# Tuning a minibinder against a PrcB family protein

The target is a protease complex subunit PrcB family protein from an unclassified Chloroflexota bacterium. The binding site comprises a helical stretch with its neighboring loops and strands.

Target sequence: MTFPRRSVGCAGGACRRSYRNALRTATSAIAMLLVVACGSAGAPGGRELSLQVVADGQFAHVQAPSLSIAVTDIDRTRLSILAGKPLGGELLIAIFMGERSTGGYAVRVDGASVAGSEVRVRGSFLGPPPGGIVTQVITSPFAIASIDRSQLPTGQTTFVFVDGGTILARAEVVLP

Starting 75-residue minibinder: QQQQQQQQQQFDFLLNRFFLEKAIRFFRRFLRQGQFGQLRRYMRQFLRILEQEGNPRALRFMRRVFRRMMRRARQ

Predicted complex (target, then binder):
Amino acid sequence: MTFPRRSVGCAGGACRRSYRNALRTATSAIAMLLVVACGSAGAPGGRELSLQVVADGQFAHVQAPSLSIAVTDIDRTRLSILAGKPLGGELLIAIFMGERSTGGYAVRVDGASVAGSEVRVRGSFLGPPPGGIVTQVITSPFAIASIDRSQLPTGQTTFVFVDGGTILARAEVVLP
Amino acid sequence: QQQQQQQQQQFDFLLNRFFLEKAIRFFRRFLRQGQFGQLRRYMRQFLRILEQEGNPRALRFMRRVFRRMMRRARQ
């Protein structure tokens, strides 16, 4: 009876998996990892994603902050109708601010990263500038971003919309 | 296959008059542009949305609208 397991003794820590084969990264890592400026623990799996904002608007009719992930053609059609135009892309992320009593609010999306099974979408819920003139209409601001499916893991995945260290919305979805 | 259904994310912002009006405008654009293949695809998907949301009155209304649009697409 033989047990040739991954008992190679480096079971947990030895899996430098996320980046070790991608690129020597030695030079590129300096360019990218030095932006972290303090990430001396190596690259534990955090990776910047290519993300494109493909739509935004003011009238989602969603009452509370939330995050929705479109993984089916039905969901993409829902978002295309909301946006008023066909939306391409393999995976769409819709970010809803919730209702506001005036215009002048917007969802800003700055980028996204993935670490393990967590996707962090960075951005902000913007209000009108102080003293700004705004329409007196109830709004529900939103933004929709596209990410290539190939950049994300399969299986249970958590998406968060964050402003700095603050989580503004969260959703869990199983990515096929 | 059933695990895929329980994994599907539901969108809760639908099934109001505002969204139906957006949908009609969205579909009319394809009709005016002569993009009948895309129009047909989106119409079928929207009918599935209305069935999933349990709105039989909207479903019957939109089937009538789509029938009329498809007649005009053949003109």

All structures and effects described here are model predictions, untested by experiment.

## Round 1: p.Phe18Asn

This substitution in the binder's second helix is predicted to be neutral. Phenylalanine rests against the target's His61; asparagine keeps that contact and adds a hydrogen bond. Either chemistry appears acceptable, and the starting design stays.

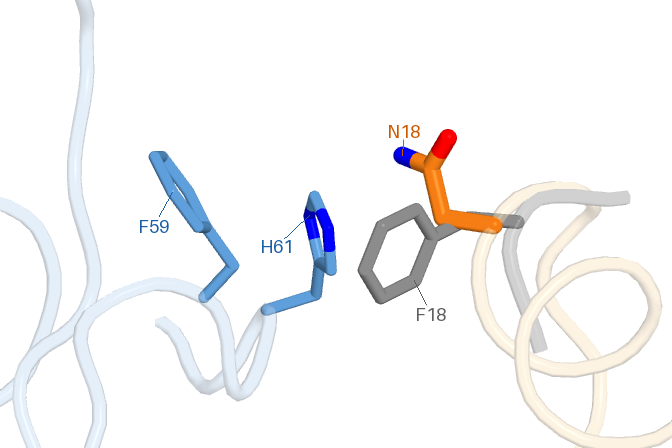
Binder p.Phe18Asn near target Phe59 and His61, with the old side chain gray, the new one orange and target residues blue. The close-ups each come from a single predicted structure, whose polar contacts are dashed; the text goes by what most predictions agree on, which may be fewer bonds.

## Round 2: p.Ala23Asn

The variant is expected to be a far weaker binder. Ala23, in helix 2, lies against the target's Ile81, and with asparagine the model cannot place the binder reliably. A larger, polar group probably fits poorly against this hydrocarbon side chain.

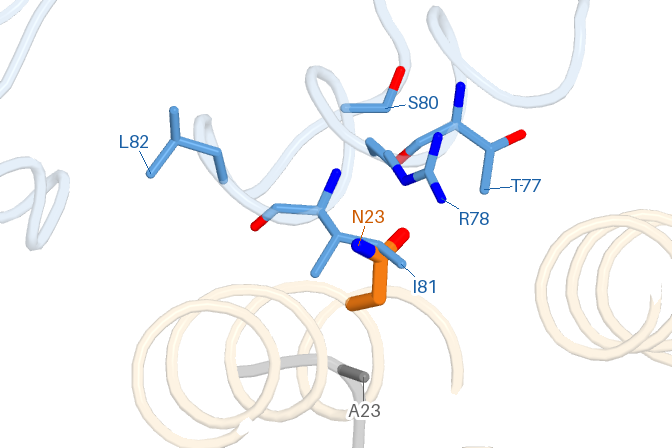
Binder p.Ala23Asn overlaid on the earlier pose, near target Thr77, Arg78 and Ile81.

## Round 3: p.Phe11Ala/p.Lys22Asn/p.Phe26Tyr

Together these are predicted to destabilize the complex severely, leaving no dependable binding mode. Originally, loop residue Phe11 nestles among the target's Ser68, Ala70, Asp75, Arg78 and Leu79. In helix 2, Lys22 meets target Leu82, while Phe26 covers Ser80, Ile81 and Gly84 through Pro86. Losing the Phe11 ring is a plausible cause, but the effects cannot be separated.

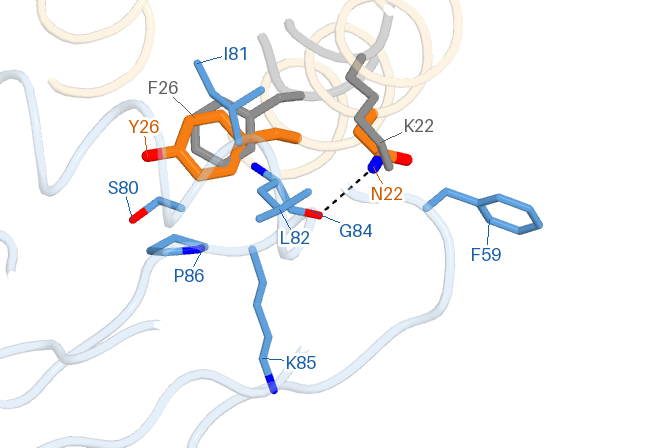
Binder p.Phe26Tyr and p.Lys22Asn near target Ile81, Leu82 and Pro86.

## Round 4: p.Ala23Ser

Serine is inferior by the score, though less so than asparagine. It still touches the target's Ile81, while binder Gln45 loses contact with target Asp73. Even a small hydroxyl seems unwelcome in this nonpolar spot.

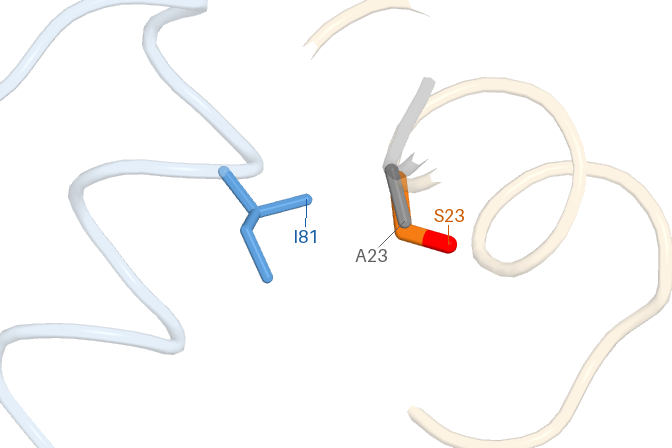
Binder p.Ala23Ser beside target Ile81.

## Round 5: p.Lys22Asn

On its own, this substitution is predicted to be deleterious, less severely than the round 3 combination. Lysine leans on the target's Leu82, whereas asparagine only grazes Ile81 and Leu82. Its short polar side chain offers little hydrocarbon and favors helices less, either of which could matter.

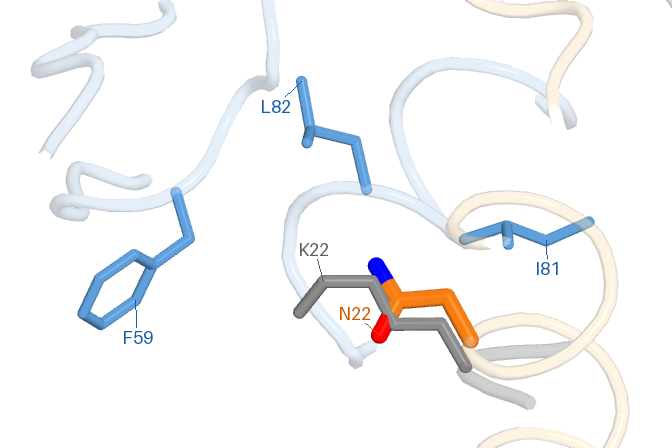
Binder p.Lys22Asn near target Phe59, Ile81 and Leu82.

## Round 6: p.Lys22Arg

Arginine scores about level with lysine, so the starting design remains. Also long and positively charged, it keeps the target's Leu82 contact, reaches Ile81 and hydrogen-bonds to the backbones of Phe59 and Leu82. Extra contacts need not bring a predicted gain.

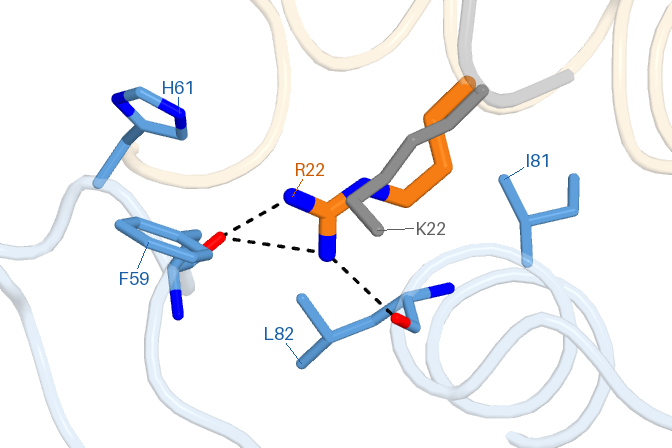
Binder p.Lys22Arg near target Phe59, Ile81 and Leu82.

## Round 7: p.Gln7Pro/p.Gln9Leu/p.Ala23Asp

This combination is predicted to be strongly deleterious, and its placement is uncertain. Gln7, in helix 1, only brushes the target's Val173 and Val174, and loop residue Gln9 has no lasting contact. A charge against target Ile81 is the likeliest culprit, given rounds 2 and 4, although proline could also disrupt helix 1.

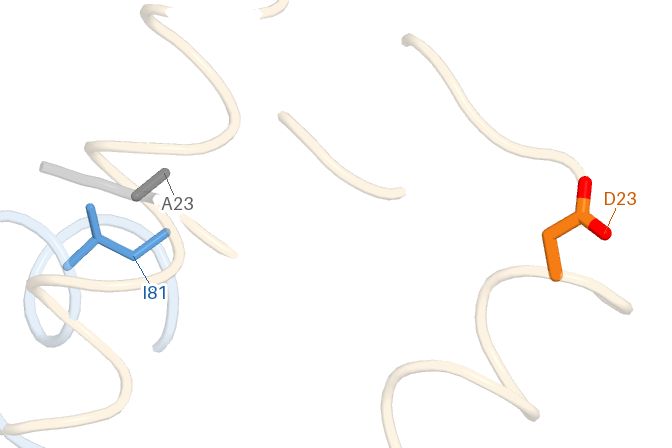
Binder p.Ala23Asp overlaid on the earlier pose, beside target Ile81.

## Round 8: p.Phe13Met

The predicted effect is neutral, and Phe13 is kept. In this binder loop, methionine touches the target's Val62 and Phe96 just as phenylalanine does, suggesting that a flexible hydrophobic side chain can replace the ring.

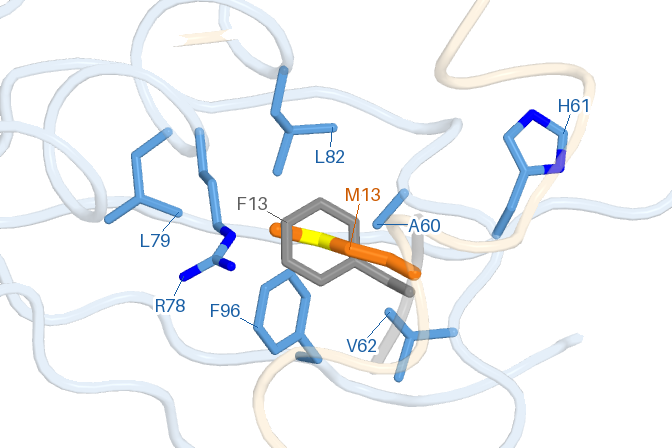
Binder p.Phe13Met near target Val62, Leu79 and Phe96.

## Round 9: p.Gln45Asn

This helix 3 substitution is predicted to stabilize the complex and gives the best design so far. Glutamine contacts the target's Asp73, Ile74 and Thr77, hydrogen-bonding only to Thr77. Asparagine, one methylene shorter, bonds to both Asp73 and Thr77 while still touching Ile74. Binder Arg41 also gains a salt bridge to Asp73, and Phe27 reaches target Ile81. The shorter amide apparently suits this polar patch better.

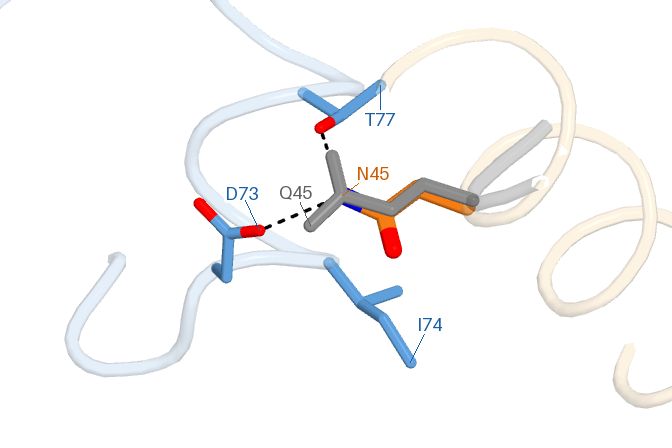
Binder p.Gln45Asn with target Asp73, Ile74 and Thr77.

## Round 10: p.Phe19Trp/p.Ala23Ile/p.Ile49Trp

Compared with the Asn45 design, much weaker binding is expected. At helix 2 position 19, tryptophan trades the target's Arg78 and Ile81 for Ala60 and His61, keeping Leu82. Ile23 still meets target Ile81, but Trp49 in helix 3 loses Ile74 and retains only Arg78. The binder shifts, and its Gln10 and Phe11 leave target Ser68. The combined bulk probably prevents a close fit.

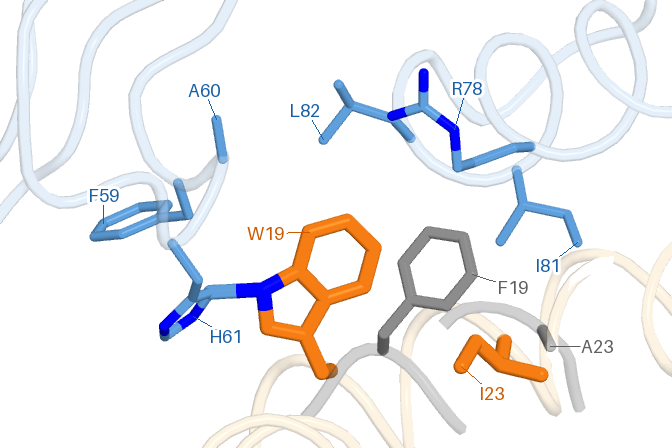
Binder p.Phe19Trp and p.Ala23Ile near target His61, Ile81 and Leu82.

## Round 11: p.Ile49Leu

Leucine is predicted to be neutral and is not adopted. Like its isomer, it lies against the target's Ile74 and Arg78. The binder again shifts away from Ser68, so that loss alone is unlikely to explain round 10.

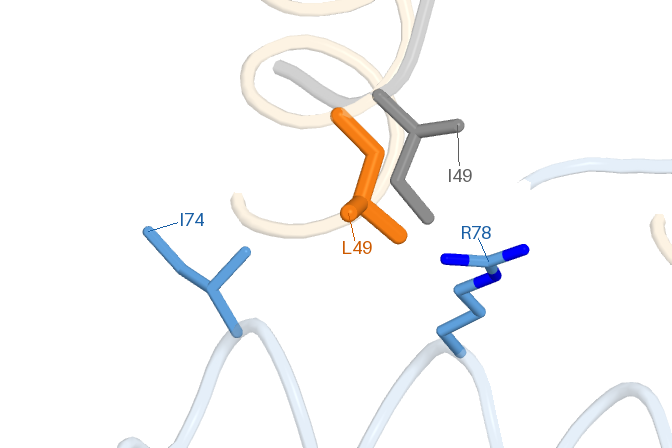
Binder p.Ile49Leu near target Ile74 and Arg78, with the old binder overlaid on the new pose.

## Round 12: p.Lys22Asp/p.Arg29Asn/p.Tyr42His

By the score, this variant is inferior to the best design so far. Asp22 gives up lysine's firm contact with the target's Ile81 and Leu82, and Asn29 in helix 2 loses arginine's hydrogen bond to the Gly84 backbone. In helix 3, His42 keeps tyrosine's contact with target Thr77 and adds a hydrogen bond. Binder Glu53 loses its salt bridge to Arg78. The losses may outweigh the gain, but no substitution is isolated.

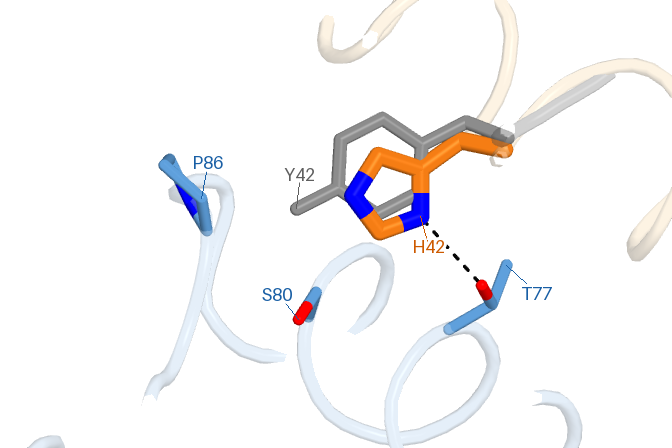
Binder p.Tyr42His near target Thr77, Ser80 and Pro86.

## Round 13: p.Phe11Arg/p.Phe27Tyr/p.Arg41His

A large destabilization of the complex is predicted. Arg11 keeps none of phenylalanine's contacts, Tyr27 in helix 2 only skims the target's Ile81, and His41 in helix 3 reduces the Asp73 salt bridge to a hydrogen bond. The binder moves, separating its Phe13 from target Phe96. As in round 3, suspicion falls on removing Phe11, without proof.

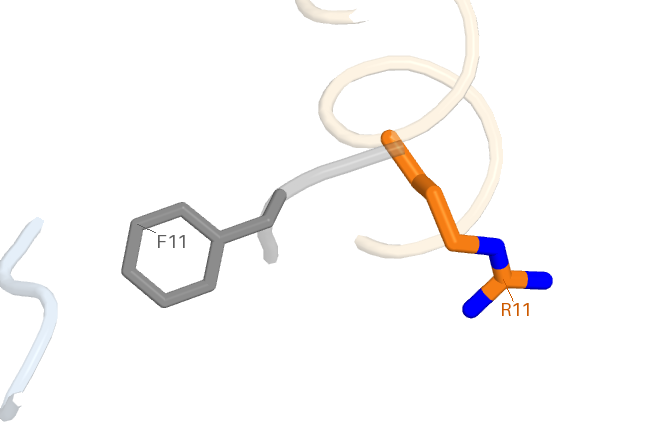
Binder p.Phe11Arg, with the old binder overlaid on the new pose.

## Round 14: p.Gln6Asn/p.Lys22Leu/p.Phe27Leu

Binding is expected to be essentially unchanged, and the Asn45 design stays. Position 6, in helix 1, has no stable target contact either way. Leu22 only brushes the target's Ile81, and Leu27 loses it. These contacts thus seem dispensable: at position 22, leucine may be tolerated because, like lysine and arginine, it favors helices more than asparagine or aspartate does.

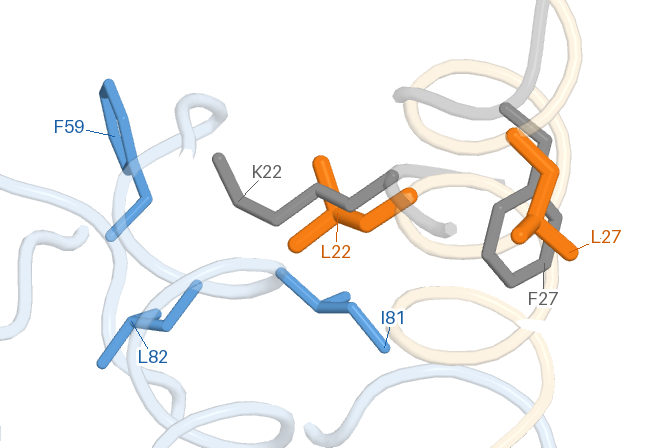
Binder p.Lys22Leu and p.Phe27Leu near target Phe59, Ile81 and Leu82.

## Round 15: p.Gln10Lys/p.Asp12Ala/p.Tyr42His

This set is predicted to be beneficial and is carried forward. In the binder's loop, Lys10 keeps glutamine's backbone hydrogen bond to the target's Ser68, though not its packing there. Ala12 touches target Val62, where aspartate had no steady partner. His42 again hydrogen-bonds to Thr77. As the binder shifts, its Asn45 gains a bond to the Asp73 backbone. A nonpolar residue beside Val62 plausibly helps, but credit belongs to the set, especially since His42 also appears in the inferior round 12 variant.

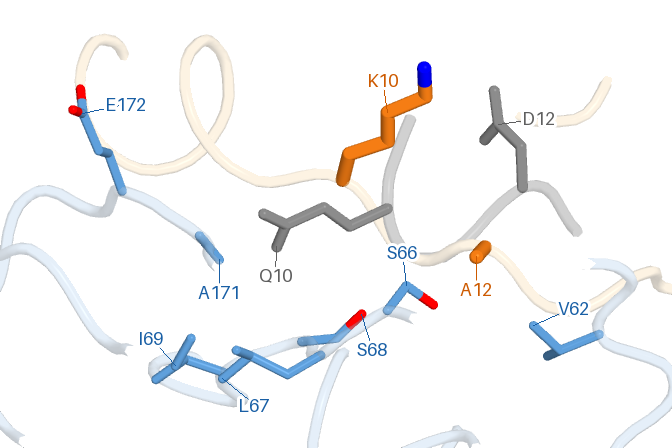
Binder p.Gln10Lys and p.Asp12Ala near target Val62, Ser68 and Glu172.

## The resulting design

The best design overall carries p.Gln10Lys/p.Asp12Ala/p.Tyr42His/p.Gln45Asn. It is superior to the start by the score, and its interface is modelled with confidence.

Final sequence: QQQQQQQQQKFAFLLNRFFLEKAIRFFRRFLRQGQFGQLRRHMRNFLRILEQEGNPRALRFMRRVFRRMMRRARQ

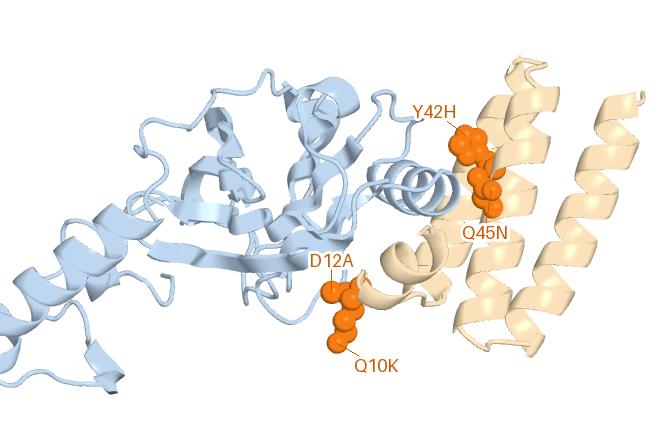
The final complex, with the target pale blue, the binder pale orange and the changed side chains as orange spheres.

## What the target wants

The predictions favor a hydrophobic core. Binder Phe11 sits among the target's Ala70, Arg78 and Leu79, and Phe13, for which methionine can substitute, meets Val62 and Phe96. Binder Phe19, Ala23, Phe26 and Phe46 surround target Ile81. Position 49 takes isoleucine or leucine against Ile74 and Arg78.

At the polar edge, they favor binder Asn45 bonding to the target's Asp73 and Thr77. The final model adds salt bridges from binder Arg41 to Asp73 and Glu53 to Arg78, plus an Arg29 bond to target Gly84. Binder Lys10, Ala12 and His42 are supported only as a group.

The predictions argue against anything polar or larger than alanine at binder position 23 and short polar residues at 22. With less certainty, because these substitutions came in combinations, they also discourage replacing Phe11 or placing tryptophan at 19 and 49.